Researcher: The target is the Staphylococcus aureus transcriptional regulator SarA: AITKINDCFELLSMVTYADKLKSLIKKEFSISFEEFAVLTYISENKEKEYYLKDIINHLNYKQPQVVKAVKILSQEDYFDKKRNEHDERTVLILVNAQQRKKIESLLSRVNKRITEANNEIEL

The starting antibody Fv is: VH: QITLKESGPTLVKPTQTLTLTCSFSGFPLSELKGGAGWIRQPPGKALEWLALISVRGIKSHTTSLKTRLTISKDTSKNQVVLTMTNMDPVDTATYYCARFRNSYYDGGPGFNIWGQGTTVTVSS VL: ELVLTQPPSVSAAPGQKVTISCSGSSSLTDDDVISWYQQLPGTAPKLLIYDNNKRPSGIPDRFSGSKSGTSATLGITGLQTGDEADYYCGTTDYDKEAHVFGGGTELTVL

Here is the predicted structure of the unmutated complex.
Amino acid sequence: AITKINDCFELLSMVTYADKLKSLIKKEFSISFEEFAVLTYISENKEKEYYLKDIINHLNYKQPQVVKAVKILSQEDYFDKKRNEHDERTVLILVNAQQRKKIESLLSRVNKRITEANNEIEL
Amino acid sequence: QITLKESGPTLVKPTQTLTLTCSFSGFPLSELKGGAGWIRQPPGKALEWLALISVRGIKSHTTSLKTRLTISKDTSKNQVVLTMTNMDPVDTATYYCARFRNSYYDGGPGFNIWGQGTTVTVSS
Amino acid sequence: ELVLTQPPSVSAAPGQKVTISCSGSSSLTDDDVISWYQQLPGTAPKLLIYDNNKRPSGIPDRFSGSKSGTSATLGITGLQTGDEADYYCGTTDYDKEAHVFGGGTELTVL
């Protein structure tokens, strides 16, 4: 469970710890944190198709940041994008079985590295 | 129509560094989806995957040769480059450049476009 | 370690059917997919089958693929002398971030 923050020192310590983990993920896995967030959403919400608007609405990032992340992830073959054939304003994210395996493999490696980093990061 | 062409030296002496270039025609590398990489084939032997670089520059290398391989791309020249250090006669092979995709629309995973290959001999 | 094993050679007469097997090590799972490549003499490999059983545009339907468990099969019917080639299976090991080829199978049409 996440412990609530009770004073200025705890807030700074928590943010400092999180920033170190974010930097580690970016450096070692060569993904932006926005891309990591999109992939985590897809991993947590297993479907074959996703509406881009639902991903945008779920994440605590501005729409241009999420759109950029989705473009890059699509170019990397983590999933495909297409316009809905019945509503061209709607953008769909399509995840085939091998793309899901690629996503889950990356996140599994990130999880292992986070666990290792818990013993290395000085607060 | 996307085509790939390998270029580089055909003869290399042991211990030297090999540099091979894969030139893309018919498609800008800056807009490439998926990845591009290198596979080699010693005379009369099987294909061996060496390295791959994705559109954003994420790299992977076969584990056994990782310390000897560097893969990079130059989007201004539309090229992917492989460097392999400390060449040995056992590295004599035909080296292929190939494009890798895994896409809902293109299928995969698979190497769906290949260059013609360039034969590299490592000999004194 | 993910390893793909193929017979070194197979042969059959023109007009007949042949199958080429590709056996994966225990690391290959039901979720993994197999691609097949044809390498005609003196040429580069060409993608023949992807996603276990799908053909790229331009590949005739006498080439087919299947996968069950850790084993995959390439089938060729109506054999032609132009089918003499080396055939390779391939897969992606996402955990190791690696691509793997089988050892290849030489098809002779007698």

Where do they meet?

Modeller: The heavy chain faces an acidic patch of E35, E76, D77 and D80. The light chain meets a helix bearing Q98, S105 and the basic K101, K102 and R109. Binder residues carry H: or L:, target residues have no prefix, and numbering is sequential along each chain. All structures and outcomes here are computed predictions, not measurements.

Researcher: Trial 1 is H:G34N + H:R56K + L:D32W. H:G34 makes a backbone hydrogen bond with Q75, H:R56 pairs with E35 and touches S30, I72 and E76, and L:D32 pairs with K101. What happens?

Modeller: It ranks slightly better and becomes the reference, the design that new edits build on. Lysine keeps the arginine's contacts, and H:N34 adds a hydrogen bond to D77. L:W32 only grazes K101, but L:D31 takes over the salt bridge, which may cushion that loss.

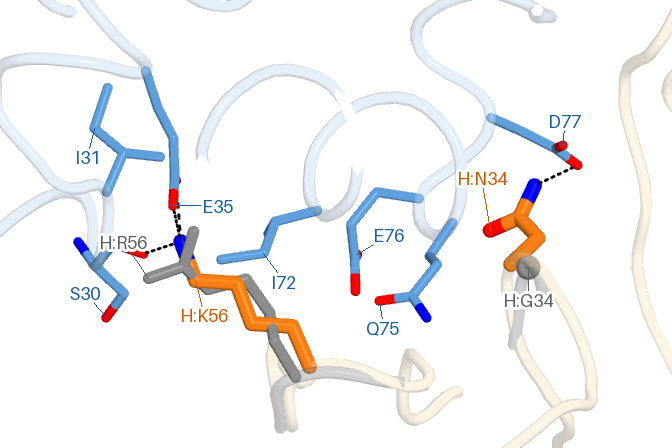
H:R56K and H:G34N near E35, Q75 and D77, with old side chains gray, new ones orange and target residues blue. Dashes in these pictures mark polar contacts in a single prediction; some don't hold up in repeat predictions, and the text doesn't count them.

Researcher: What about H:K33A + H:V55Q + H:R101N + H:N102Y? H:K33 rests against Q75, H:V55 skims Q75 and E76, H:R101 pairs with D77, and H:N102 hydrogen-bonds to D77, Q98 and Q99.

Modeller: That ranks far worse, with no reliable placement on SarA. Removing positive charge beside an acidic patch could contribute, but the edits cannot be separated.

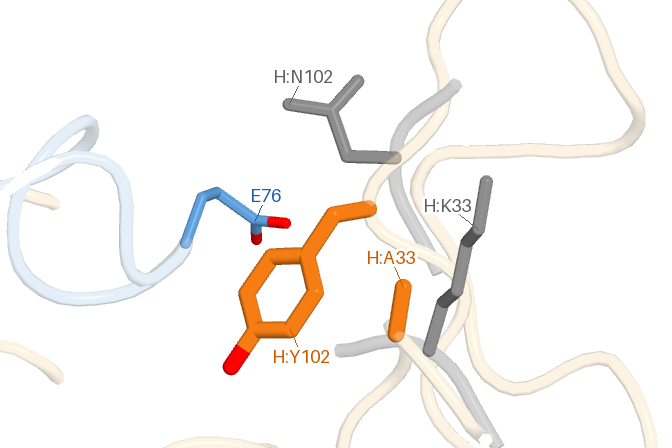
H:N102Y and H:K33A with E76, the old binder overlaid on the new pose.

Researcher: Next is H:K33E + H:K56L + H:S103K + L:Y94D. The lysines contact Q75 and the E35 region respectively, H:S103 lightly brushes D80 and its surroundings, and L:Y94 touches K102 and R109.

Modeller: The design ranks far worse, and its pose is too uncertain to read. Losing the E35 salt bridge and bringing glutamate toward the acidic patch are plausible causes.

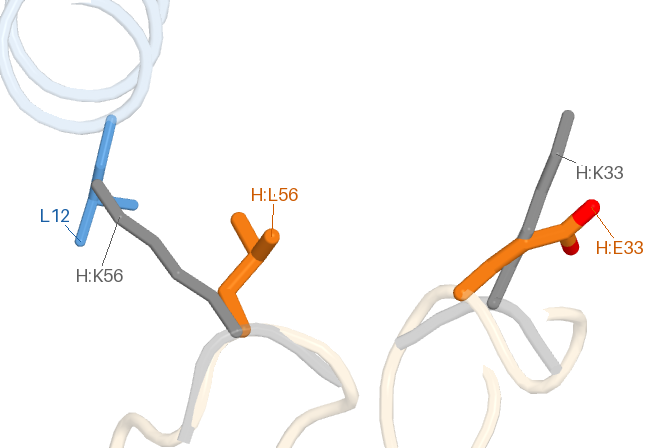
H:K56L and H:K33E with target residue L12, the old binder overlaid on the new pose.

Researcher: And H:K56T + L:D31Q + L:W32D? H:K56 pairs with E35 and bonds to the S30 backbone, L:D31 contacts Q98 and K101, and L:W32 hardly reaches K101.

Modeller: It ranks far worse. Threonine bonds to E76 but loses S30 and E35, and the bridge from H:R101 to D77 disappears. L:Q31 makes little contact, though L:D32 recovers the K101 pairing, so I suspect mainly the short, neutral H:T56.

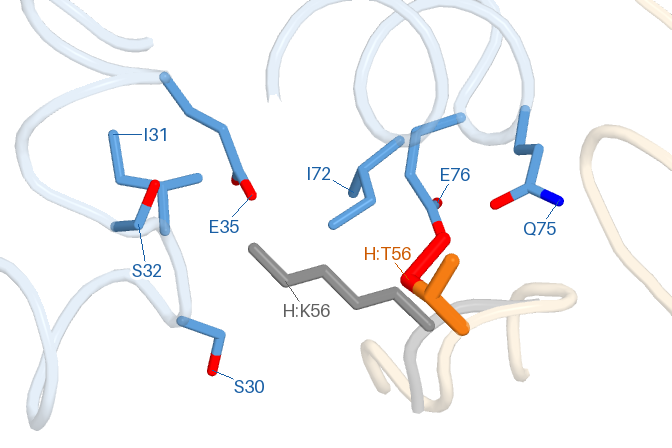
H:K56T with S30, E35 and E76.

Researcher: How does H:S103Y fare alone? The serine makes only glancing contact with D77, D80, N96 and Q99.

Modeller: This single edit ranks far worse and leaves no dependable pose. There is probably no room for a ring, so a lightly engaged residue need not be free to change.

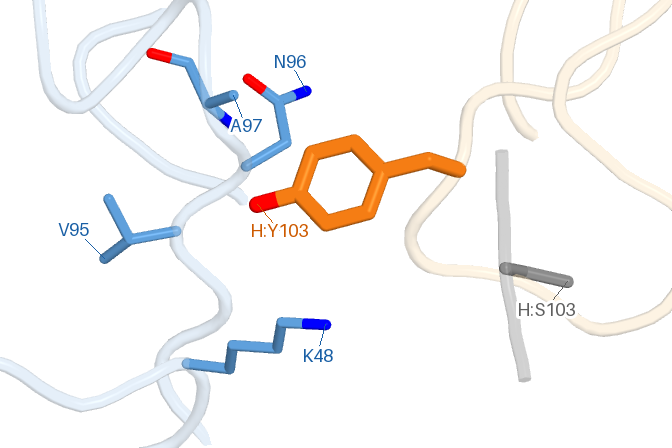
H:S103Y with K48, V95 and N96, the old binder overlaid on the new pose.

Researcher: L:Y94F removes a hydroxyl. The tyrosine lies against K102, and its backbone bonds to R109.

Modeller: Phenylalanine ranks better and enters the reference. It keeps those contacts and also packs against K101, as L:W32 now does. The less polar ring probably suits the hydrocarbon stems of these lysines.

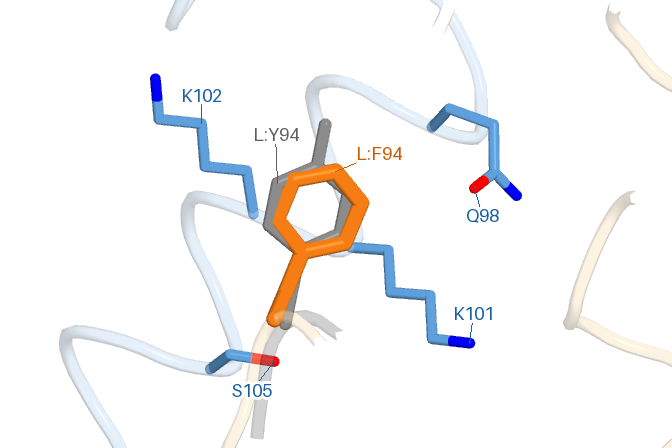
L:Y94F among Q98, K101, K102 and S105.

Researcher: Trial 7 is H:N34G + H:S60Y + H:N102L + L:E97Q. H:N34 bonds to Q75 and D77, H:S60 has no lasting contact, H:N102 bonds to D77, Q98 and Q99, and L:E97 pairs with R109.

Modeller: Together they rank better, and all are carried forward. H:L102 nestles against D77, Q98, Q99 and K102, its backbone bonding to D77 and N96, while H:R101 gains a bridge to D80. Glycine keeps only the Q75 bond, L:Q97 touches R109 without a salt bridge, and H:Y60 finds no steady partner. Broader packing may outweigh the lost polar contacts, though no edit is isolated.

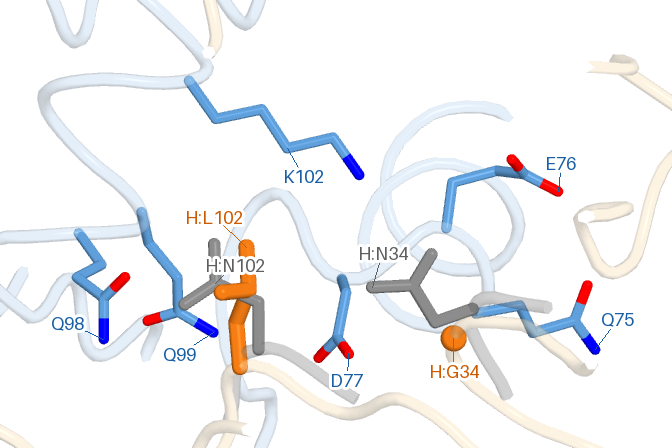
H:N102L and H:N34G with Q75, D77, Q98, Q99 and K102.

Researcher: What does H:L102H do, replacing that leucine amid D77, Q98, Q99 and K102?

Modeller: Histidine ranks worse. Its backbone bonds survive, but it packs only against D77. This suggests that leucine's flexible, nonpolar side chain fits the neighbouring helix more closely than a polar ring does.

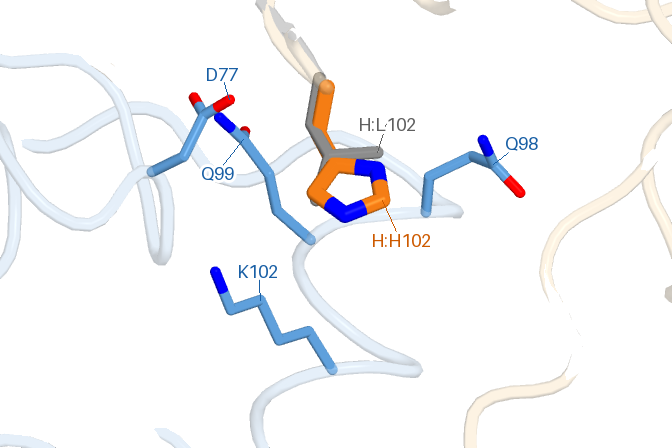
H:L102H with D77, Q98, Q99 and K102.

Researcher: Consider H:K56R + H:L102N + H:Y105D + L:Q97E. H:K56 pairs with E35, H:L102 spans D77 and the helix, H:Y105 covers D80, K82 and target L94, and L:Q97 touches R109.

Modeller: The combination ranks worse, despite new salt bridges from H:R56 to E76, H:D105 to K82 and L:E97 to R109. Much of the leucine and tyrosine packing goes, as does the L:D31 bridge to K101, and H:D105 sits near the like-charged D80. Those costs seem to exceed the gains.

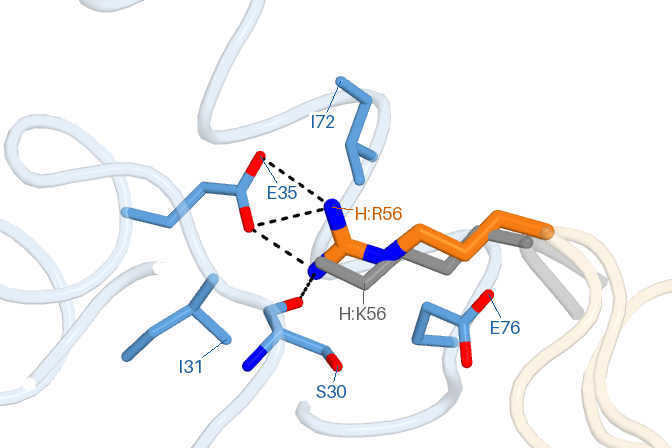
H:K56R with S30, E35, I72 and E76.

Researcher: What of H:G34K + H:V55T + L:D95E + L:Q97Y? H:G34 bonds to Q75, H:V55 contacts Q75 and E76, L:D95 hydrogen-bonds to S105, and L:Q97 leans on R109.

Modeller: This ranks far worse, and the binder cannot be placed with confidence. Crowding by larger side chains is possible, but there are no trustworthy contacts to show it.

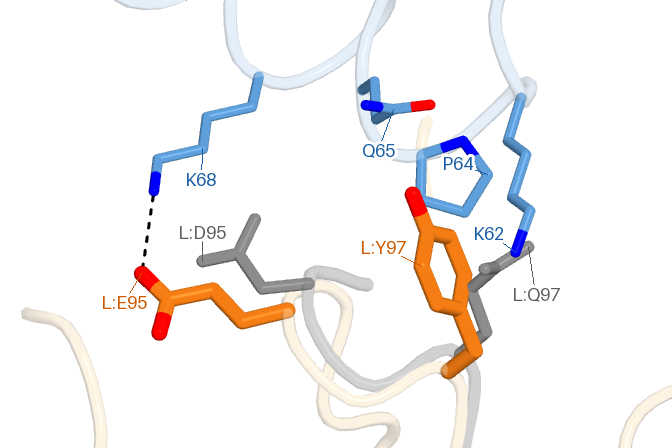
L:Q97Y and L:D95E with K62, Q65 and K68, the old binder overlaid on the new pose.

Researcher: Trial 11 is H:S54T + H:K56R + L:F94H. H:S54 bonds to E76, H:K56 engages S30, E35 and E76, and L:F94 lies across Q98, K101 and K102.

Modeller: It ranks far worse. Yet those contacts persist, and histidine adds hydrogen bonds to Q98. H:V55 loses its hold on Q75 and E76, and L:D31 its bridge to K101, but the contacts do not readily explain so large a drop.

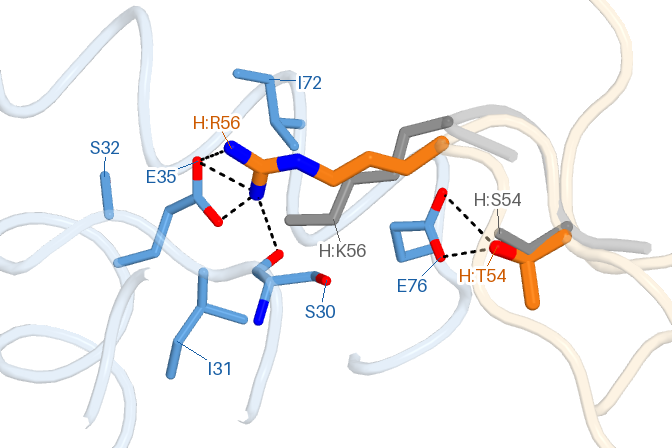
H:K56R and H:S54T with S30, E35 and E76.

Researcher: And H:R101Y + H:L102N + H:S103Y + L:D31L? H:R101 pairs with D77 and D80, H:L102 meets the helix, H:S103 now bonds to D80, and L:D31 pairs with K101.

Modeller: The result ranks far worse, without a credible pose. It repeats H:S103Y, already damaging alone, and removes charged partners from both chains, either of which might suffice.

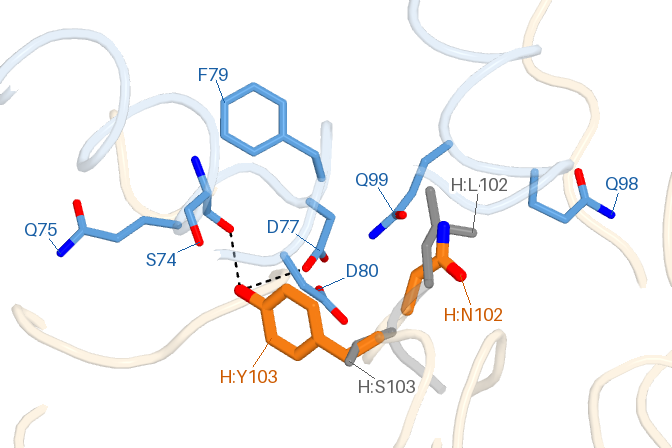
H:L102N and H:S103Y with D77, D80, Q98 and Q99.

Researcher: H:K33N + H:R101Y + H:L102R changes the lysine on Q75, the arginine on D77 and D80, and the leucine against the helix. How does it compare?

Modeller: It ranks far worse, and its placement is uncertain. Each design lacking H:R101 fares this way, hinting that the charge matters, although other edits always accompany its loss.

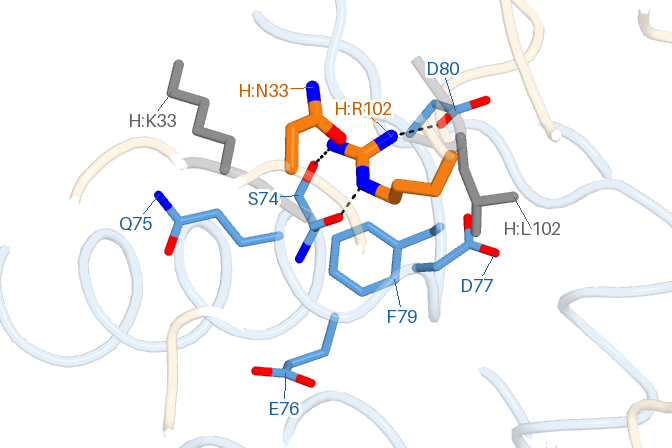
H:L102R and H:K33N with Q75, D77 and D80, the old binder overlaid on the new pose.

Researcher: Next comes H:K56R + H:I58T + H:L102N + H:Y104T. H:K56 pairs with E35, H:I58 touches S30, H:L102 spans D77 and the helix, and H:Y104 rests on N96.

Modeller: It ranks about the same, so the reference stays. Arginine keeps E35, asparagine hydrogen-bonds to D77 and Q98, and both threonines make scant contact. These bonds, with a new one from L:T29 to K101, may offset the lost packing, so leucine is not indispensable.

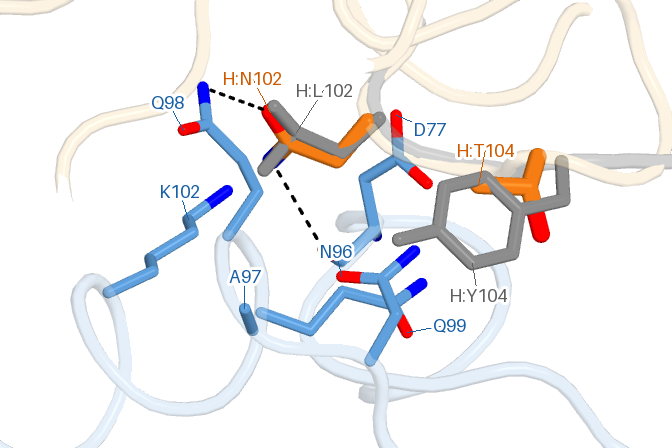
H:L102N and H:Y104T with D77, N96 and Q98.

Researcher: What about H:Y104N alone, replacing the ring on N96?

Modeller: It ranks roughly level and is not kept. Asparagine still touches N96 and adds a hydrogen bond to it, apparently an even trade for the ring.

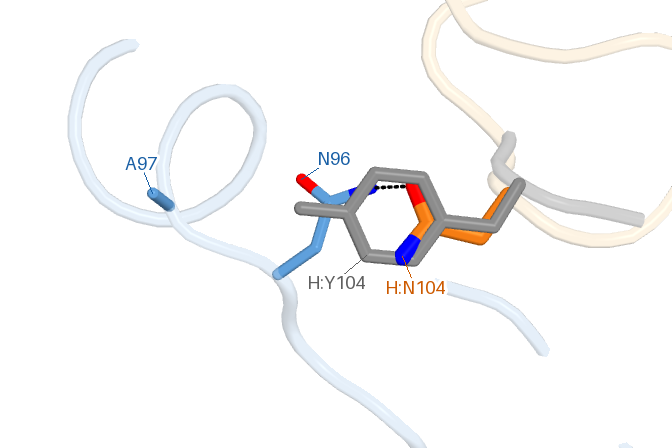
H:Y104N beside N96 and A97.

Researcher: Which design is best overall?

Modeller: The reference from trial 7, which ranks far better than the start and has a confidently predicted interface. It carries H:R56K + H:S60Y + H:N102L + L:D32W + L:Y94F + L:E97Q, giving: VH: QITLKESGPTLVKPTQTLTLTCSFSGFPLSELKGGAGWIRQPPGKALEWLALISVKGIKYHTTSLKTRLTISKDTSKNQVVLTMTNMDPVDTATYYCARFRLSYYDGGPGFNIWGQGTTVTVSS VL: ELVLTQPPSVSAAPGQKVTISCSGSSSLTDDWVISWYQQLPGTAPKLLIYDNNKRPSGIPDRFSGSKSGTSATLGITGLQTGDEADYYCGTTDFDKQAHVFGGGTELTVL

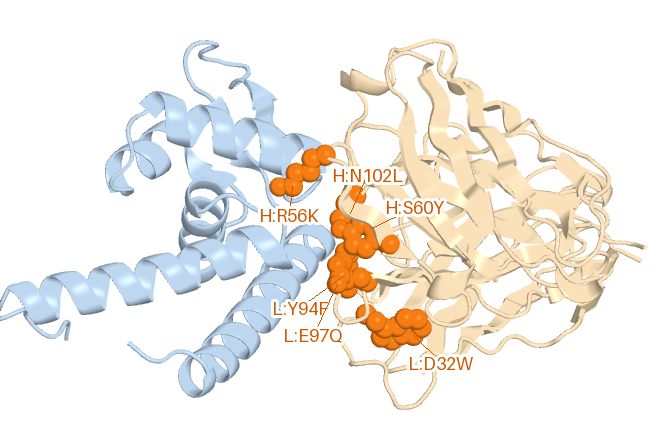
The final complex, with SarA pale blue, the binder pale orange and side chains that differ from the start as orange spheres.

Researcher: So what does SarA want from a binder?

Modeller: The predictions favor long, positive side chains at the acidic patch: lysine or arginine at H:56 for E35, and H:R101 for D77 and D80. Along the helix they favor nonpolar packing by L:F94 and H:L102, both supported by single edits, with an aspartate near K101. The best design also keeps H:G34 against Q75, H:S54 on E76, the H:Y105 ring over D80 and K82, and L:D95 on S105, though none is tested alone. H:104 tolerates smaller polar residues.

They disfavor replacing the small H:S103 with a bulky ring, and histidine at H:102. Less certainly, they argue against neutral residues at H:56 or H:101, an acid beside D80, and trading packing for extra salt bridges.